# Reading a mixed surface: nanobody substitutions against a DUF5615 domain

The target is a DUF5615 domain-containing protein from Bryobacterales, and the site in question poses a chemical problem. One part is helical, where small alanines (A87, A90, A91) and M94 make a shallow oily surface with charged residues such as D86 and R93 close by. Next to it runs a strand, I100 to D104, whose backbone can pair with a strand of the binder. A good binder has to cover the oily part, respect the charges and keep the strand pairing, all at once.

Target sequence: MLTLLDENLPHSLRRLLKGHDVRTAAYQGWAGLTNGALLKAAEDAGFEVIVTADRGIRYQQNRRNSRVALIVLSDNDESVITSNADAILAAMRMAQPGAIVWVDLTE

The binder is a nanobody, a single antibody domain that usually contacts its target through three variable loops, CDR1 to CDR3. Its residues are numbered sequentially along the chain, not by an antibody scheme.

Starting binder sequence: QVQLVESGGGLVQTGGSLRLSCAASGRTSDIKVSGWFRQAPGKEREFVSSILWAHRVKFYANSVKGRFTISRDNAKNTVYLQMNSLKAEDTAVYYCAAISTFTFLDDLGDGEIYWGQGTQVTVSS

In the starting model, binder residues K58, Y60 and N62 pair through their backbones with target residues D104, W102 and I100. Binder F59 lies over the oily patch, with S50 and L52 nearby. CDR3 reaches toward R93 and the loop around G19.

Structures and outcomes alike come from a structural model; they are likely, but none has been verified by experiment.

1. The first variant was S50N, in CDR2. When you put this substitution into the binder, predicted affinity for the target falls, so the starting design remained the current lead. S50 is a small residue resting on the target's M94. The model found no reliable placement for N50, so its new contacts cannot be read. A plausible reason is that asparagine brings more bulk and polarity to a spot beside an oily methionine.

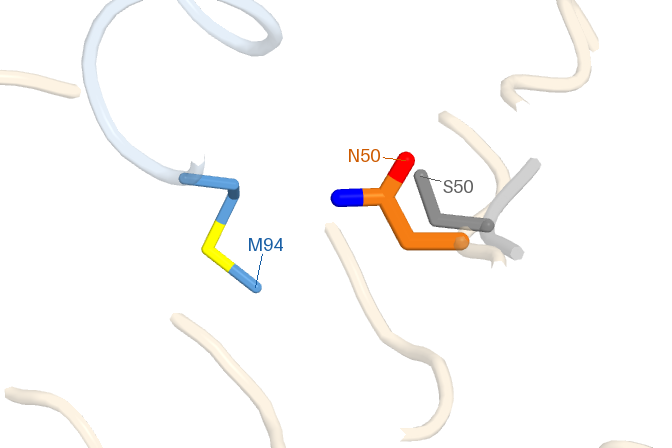
S50N beside the target's M94, with the old side chain in gray, the new one in orange and the target residue in blue. Throughout, dashed lines are the polar contacts of just the one model drawn; the discussion ignores those that don't recur across predictions.

2. Next came D106R, in CDR3. Relative to the current lead, predicted binding deteriorates, and the substitution was dropped. D106 only grazed the target's G19, so little direct contact was at stake. R106 could not be placed with confidence. The swap does reverse the charge, and G19 sits next to K18 in the target chain, so repulsion between two positive groups may have contributed.

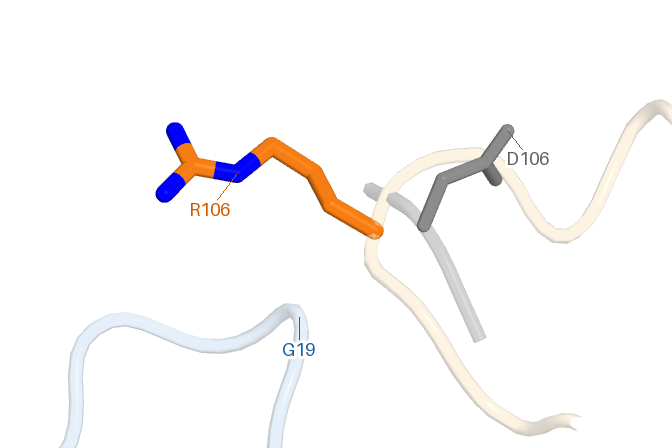
D106R near the target's G19.

3. L52N changed a CDR2 residue that covers the target's A87. The variant behaved as a compromised binder in the predictions, and the lead stayed as it was. Leucine offers A87 an oily surface. Asparagine is similar in size but polar, and the model gave it no dependable position. The likely cost is the loss of a greasy side chain where the target presents one of its own.

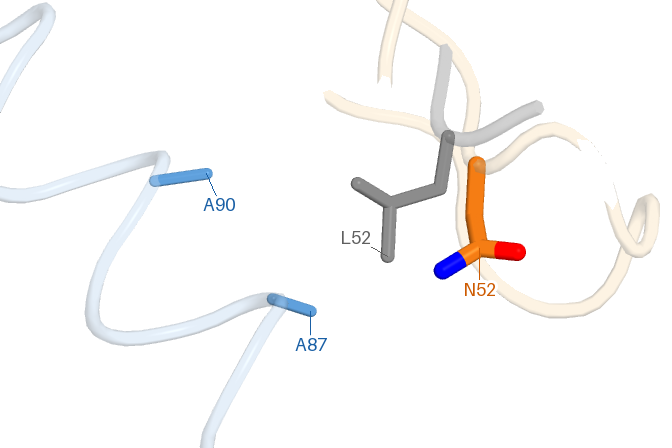
L52N with the target's A87 and A90.

4. F59Y/D107N paired a CDR2 substitution with one in CDR3. When you put both into the binder, predicted affinity for the target falls, and neither was kept. F59 had the broadest oily contact in the interface, touching the target's A87, A90, A91, M94, V101 and V103, while D107 merely brushed G19. Neither new side chain was placed reliably. Tyrosine adds a polar hydroxyl to a greasy setting, which may have hurt, but the pair cannot be separated.

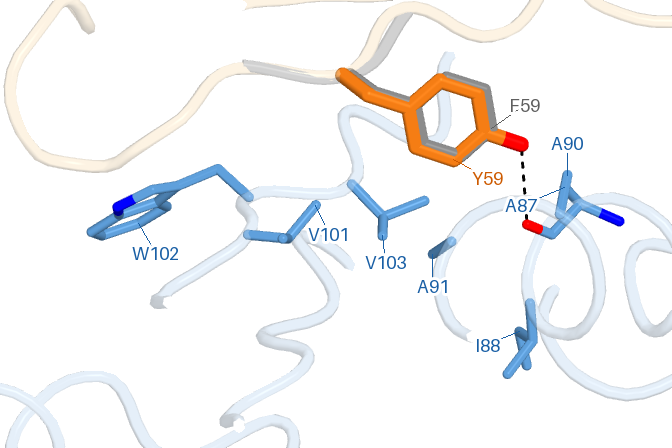
F59Y with the target's A87, I88, A90, A91, V101, W102 and V103.

5. D106G/G109S altered two CDR3 residues. Relative to the current lead, predicted binding persists about unchanged, and the lead was not replaced. G106 gave up the faint touch on the target's G19, and S109 kept only the slight contact with R93 that G109 had. Elsewhere, V33 and F37 gained contact with M94 while F59 lost its own. Since both original residues sat at the margin of the interface, little seems to have depended on them.

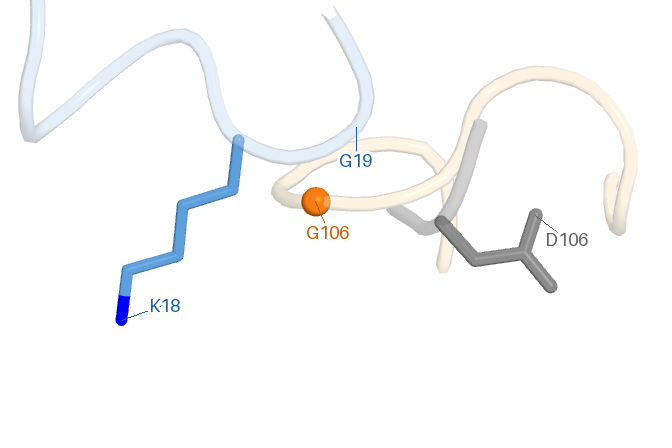
D106G near the target's K18 and G19, with the old binder laid onto the new pose.

6. F59W returned to the centre of the oily patch, this time alone. The variant behaved as a compromised binder, again by prediction, and F59 stayed in the lead. Phenylalanine touched both the helical alanines and the strand valines V101 and V103. Tryptophan is also aromatic but larger, and the model could not settle it. Extra bulk is a reasonable suspect, though without a trusted pose it remains a guess.

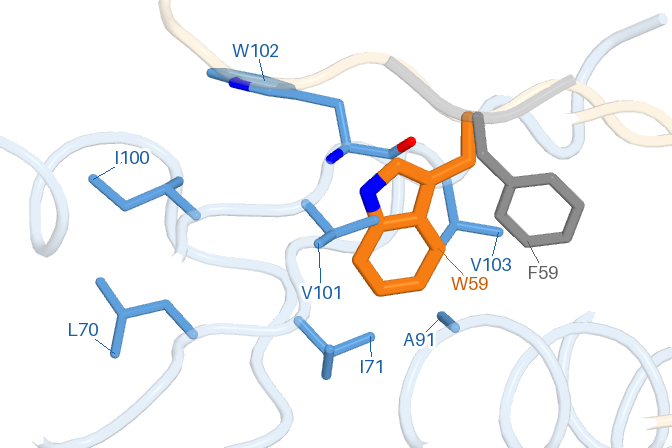
F59W with the target's L70, I71, A91, I100, V101, W102 and V103, the variant laid onto the earlier design's pose.

7. I99L/D107Y made two substitutions in CDR3. When you put them into the binder, predicted affinity for the target falls, and the lead was unchanged. I99 had a marginal contact with the target's R93, and D107 a marginal one with G19. Neither L99 nor Y107 was placed with confidence. Leucine is a mild change from isoleucine, whereas tyrosine replaces a small acid with a large ring, but the contacts do not show which mattered.

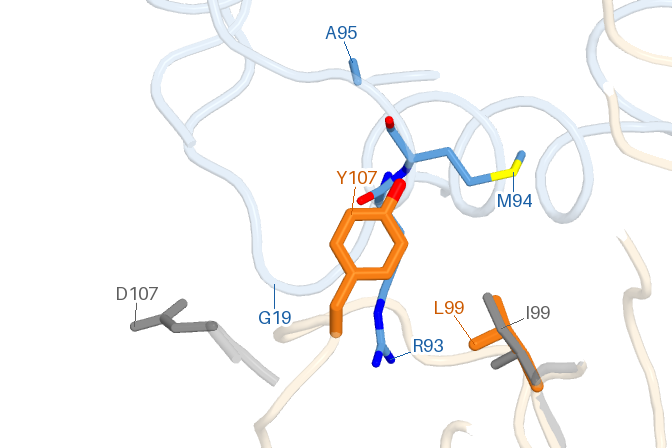
I99L and D107Y with the target's G19, R93, M94 and A95, the variant laid onto the earlier design's pose.

8. H55K changed a CDR2 residue near the end of the target's helical surface. Relative to the current lead, predicted binding improves by a large margin, and K55 was carried forward. H55 had only light contact with the target's N84 and E107. K55 forms a salt bridge with D86, lies against it, and hydrogen-bonds to the backbone of S83. The most likely reason is the pairing of a positive side chain with a negative one.

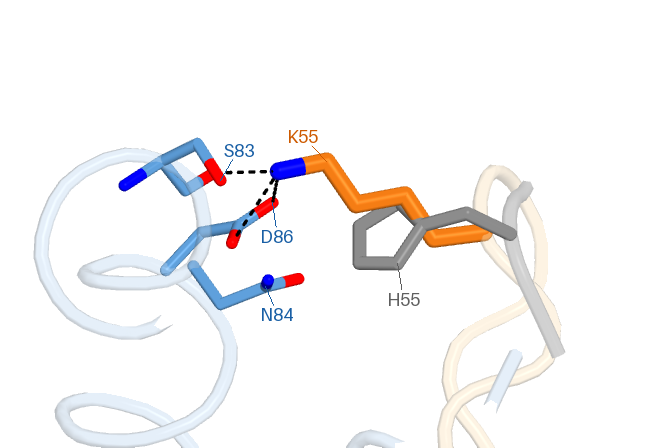
H55K with the target's S83, N84 and D86.

9. F102L/D110N, both in CDR3, were added to the K55 design. The variant behaved as an improved binder in the predictions, and both substitutions entered the new lead. F102 had no lasting contact with the target, while L102 packs against A90. Residue 110 had no steady contact either before or after. The new oily contact may explain the gain, but the two changes were never tested apart, so the credit stays shared.

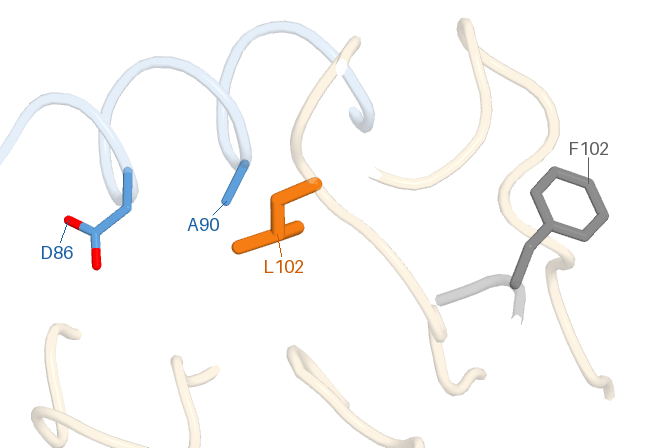
F102L with the target's D86 and A90, the old binder laid onto the new pose.

10. K58N/I99F joined a CDR2 substitution to one in CDR3. When you put the pair into the binder, predicted affinity for the target holds about level, and the lead stayed in place. N58 kept the backbone-to-backbone hydrogen bond with the target's D104, which does not rely on the side chain. F99 kept I99's contacts with R93 and M94. With the old contacts preserved by another oily residue and an intact backbone, a level result makes sense.

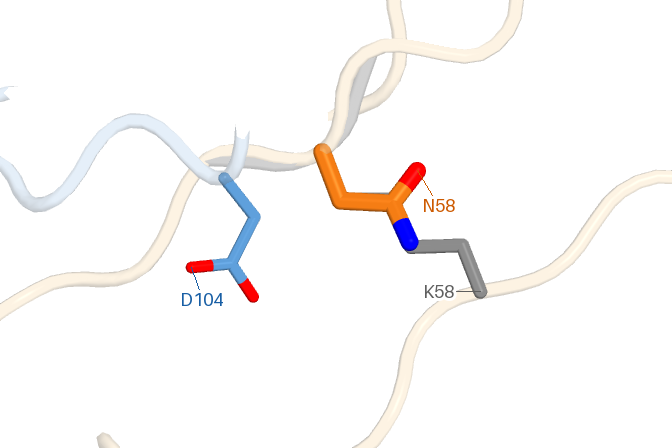
K58N beside the target's D104.

11. L52G stripped the side chain from the CDR2 position facing A87. Relative to the current lead, predicted binding deteriorates, and L52 was retained. G52 has no steady contact with the target, so the oily cover over A87 is gone. The salt bridge between K55 and the target's D86 also disappeared from the model. Losing the leucine side chain is the simplest explanation, perhaps with some disturbance to its neighbour.

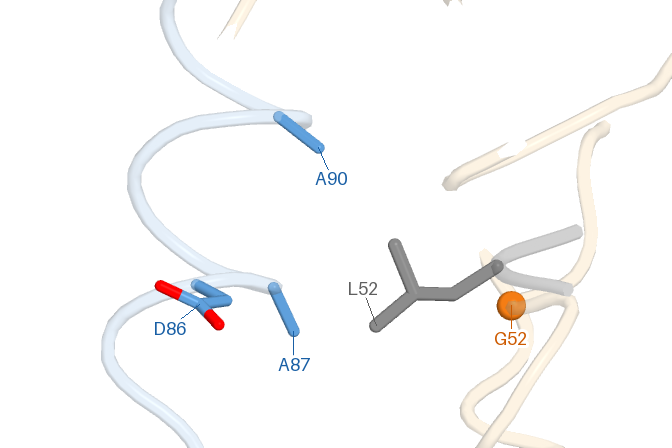
L52G with the target's D86, A87 and A90.

12. L52V was a gentler change at the same place. The variant nevertheless behaved as a badly compromised binder in the predictions, and it was set aside. V52 is still oily and still packs on the target's A87. The one recorded loss lies elsewhere, a hydrogen bond from the backbone of R45 to Q96. Valine is smaller than leucine and may fill the space less well, but the contacts do not account for so large a drop.

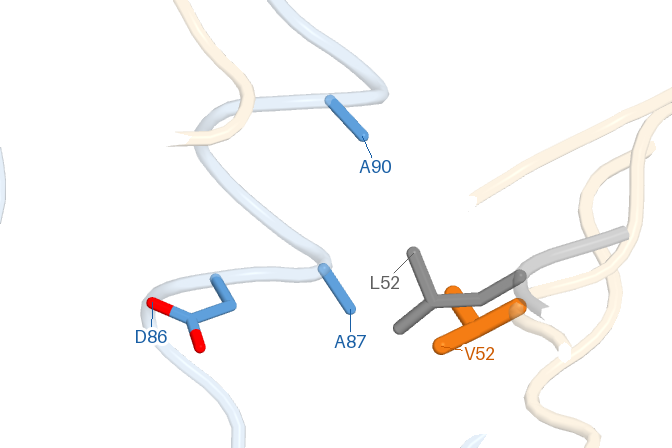
L52V with the target's D86, A87 and A90.

13. K55I replaced the lysine of the current lead with an oily residue. When you put it into the binder, predicted affinity for the target falls steeply, and K55 was kept. The salt bridge and packing with D86 vanished, as did the hydrogen bond to the backbone of S83. I55 only skims N84, and F59 lost its contact with A90. An uncharged side chain cannot answer the target's acid, which probably explains much of the loss.

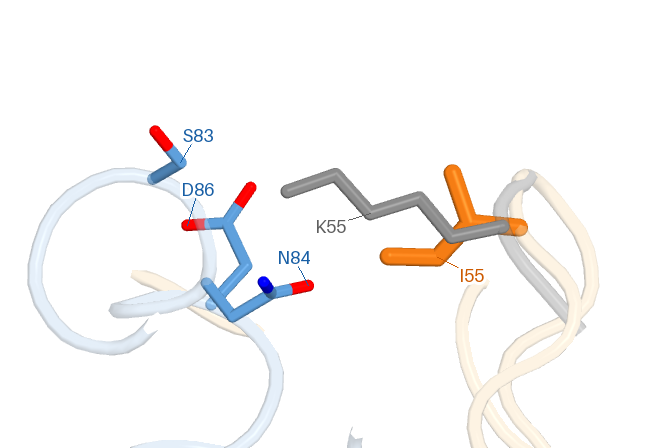
K55I with the target's S83, N84 and D86.

14. F104V trimmed an aromatic residue in CDR3. Relative to the current lead, predicted binding persists about unchanged, and F104 stayed. F104 packed on the target's G19, whereas V104 has just a slight contact with R93. Meanwhile L102 picked up contact with D86. The smaller side chain gave up some surface, and the gain at L102 may have offset it.

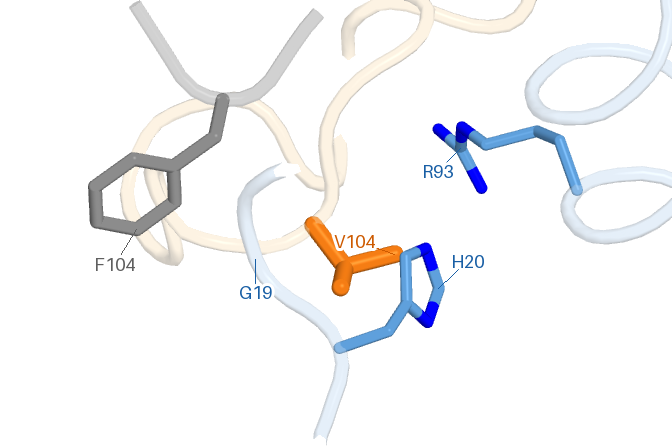
F104V with the target's G19, H20 and R93, the old binder laid onto the new pose.

15. K55E reversed the charge at the CDR2 position facing D86. The variant behaved as a severely compromised binder in the predictions, and the lead kept its lysine. K55's salt bridge and its hydrogen bond to the backbone of S83 were both lost. In their place, E55 sits close to D86 with the same negative charge. Repulsion on top of the lost attraction is the likely reason.

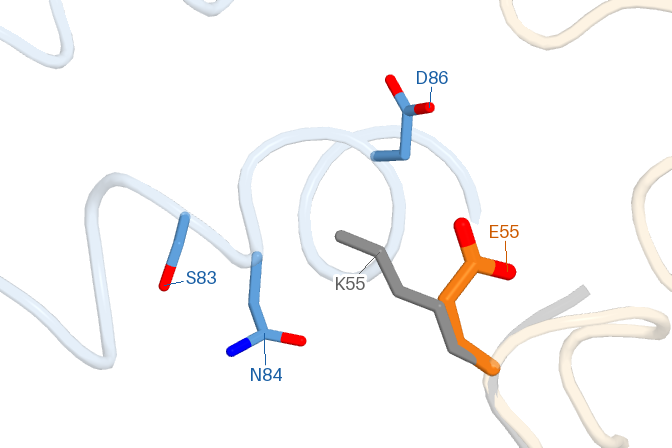
K55E with the target's S83, N84 and D86.

16. L105W enlarged a CDR3 side chain. When you put this substitution into the binder, predicted affinity for the target holds about level, and L105 remained. In the current lead L105 had no steady contact with the target, and W105 found none either. A large aromatic residue adds little if it does not reach the other surface, which fits the flat result.

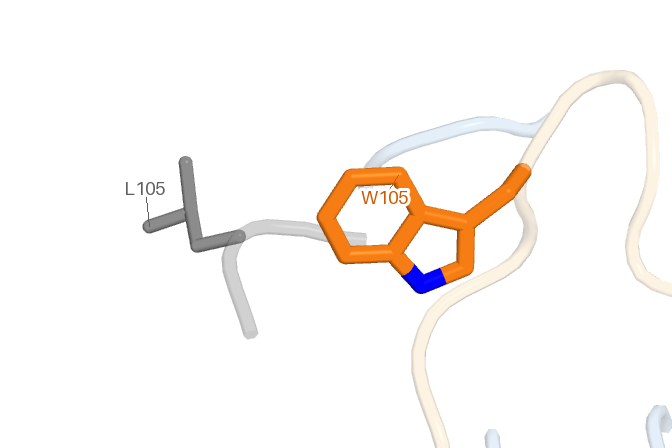
L105W, where no target residue lies close enough to be drawn.

17. I99S/D106G combined two CDR3 substitutions. Relative to the current lead, predicted binding deteriorates sharply, and neither was kept. I99 had packed on the target's R93 and M94, and S99 holds no steady contact. Residue 106 had none before or after. V33 also lost M94, and F47 lost V101 and its backbone hydrogen bond to Q96. Replacing an oily residue with a small polar one is the likelier cause, though the pair was not split.

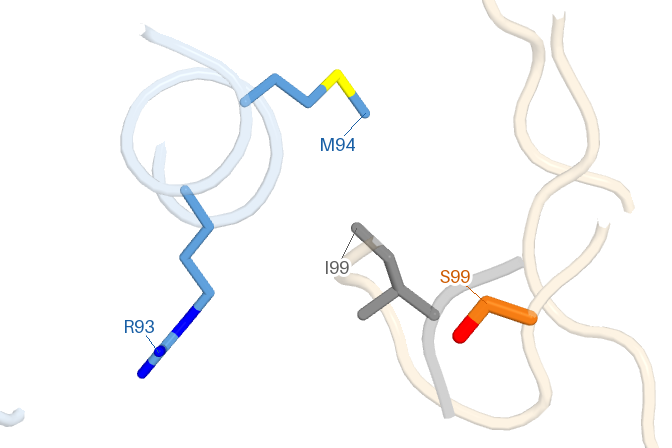
I99S with the target's R93 and M94.

18. F59M put a flexible, unbranched oily residue at the centre of the patch. The variant behaved as an improved binder in the predictions, and M59 was carried forward. M59 touches fewer residues than F59 did, keeping A90, A91 and V103 but losing A87, M94 and V101. V33 gained contact with A90, while R45's backbone hydrogen bond to Q96 was lost. The contacts alone would not have foretold a gain; a slimmer oily side chain may simply fit better.

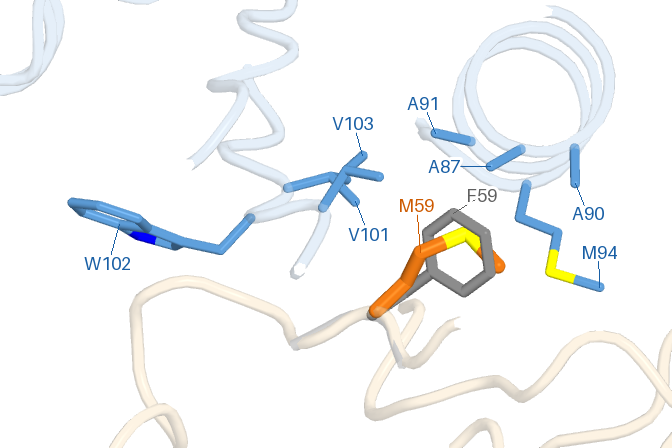
F59M with the target's A87, A90, A91, M94, V101, W102 and V103.

19. D106W placed a large aromatic residue at the edge of CDR3. When you put it into the M59 design, predicted affinity for the target holds about level, and D106 stayed. D106 had grazed the target's K18, and W106 packs on it. The backbone of L108 also gained a hydrogen bond to R93. These extra contacts brought no predicted benefit, and the model does not show why.

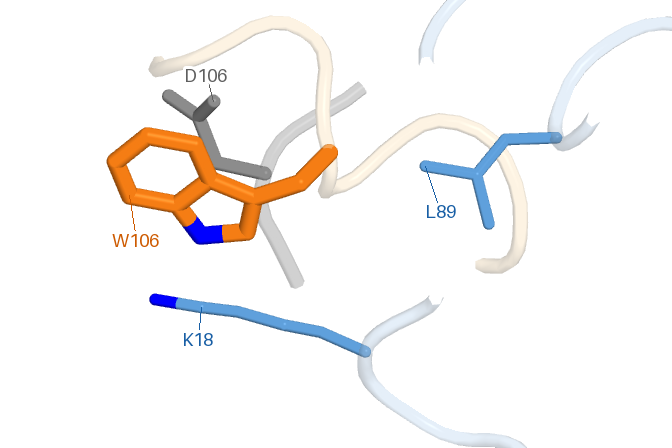
D106W with the target's K18 and L89.

The overall best is therefore the design that carries H55K, F102L, D110N and F59M together. Its binding is predicted to be far better than that of the starting binder, and the model is confident of its interface.

Final binder sequence: QVQLVESGGGLVQTGGSLRLSCAASGRTSDIKVSGWFRQAPGKEREFVSSILWAKRVKMYANSVKGRFTISRDNAKNTVYLQMNSLKAEDTAVYYCAAISTLTFLDDLGNGEIYWGQGTQVTVSS

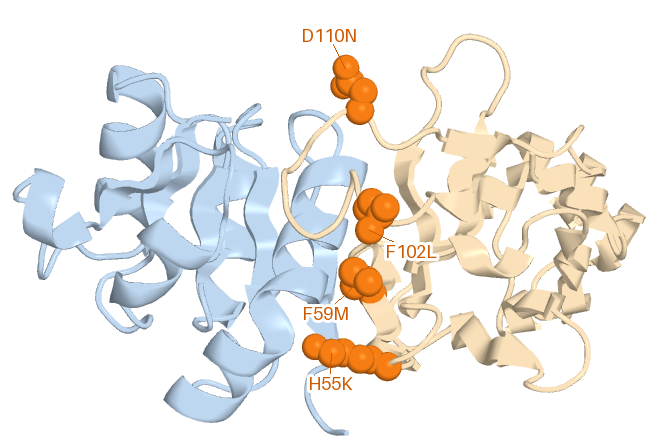
The whole final complex, with the target in pale blue, the binder in pale orange and the side chains that differ from the start as orange spheres.

What does this target want from a binder? The predictions favor, above all, a positive side chain at binder position 55. Lysine there answers the target's D86 and reaches the backbone of S83. Histidine was much weaker, and isoleucine and glutamate both lost heavily, so oily and acidic residues are best avoided.

The oily patch wants oily side chains of the right size. At position 59, methionine is favored over phenylalanine, and tryptophan did worse than phenylalanine; tyrosine also lost, but only alongside another change. At position 52, leucine is favored, since asparagine, glycine and even valine all fell behind. At position 50, small serine beside M94 is preferred to asparagine. Position 99 appears to need an oily residue against R93 and M94: phenylalanine was tolerated and serine was not, though every change there came with a partner.

The backbone pairing of K58, Y60 and N62 with the target's strand is worth preserving. The side chain at 58 looks less critical, as asparagine kept the pairing without a predicted loss, again in a paired test.

The outer part of CDR3 is more forgiving. Positions 104 and 105 accepted changes of size, and 106 accepted tryptophan, and glycine in one pairing, but not arginine, so added positive charge near K18 is a risk. Leucine at 102 and asparagine at 110 are favored only as a pair. Extra contact at this edge is no promise of tighter predicted binding; matching D86 and fitting the oily patch look like the better places to spend effort.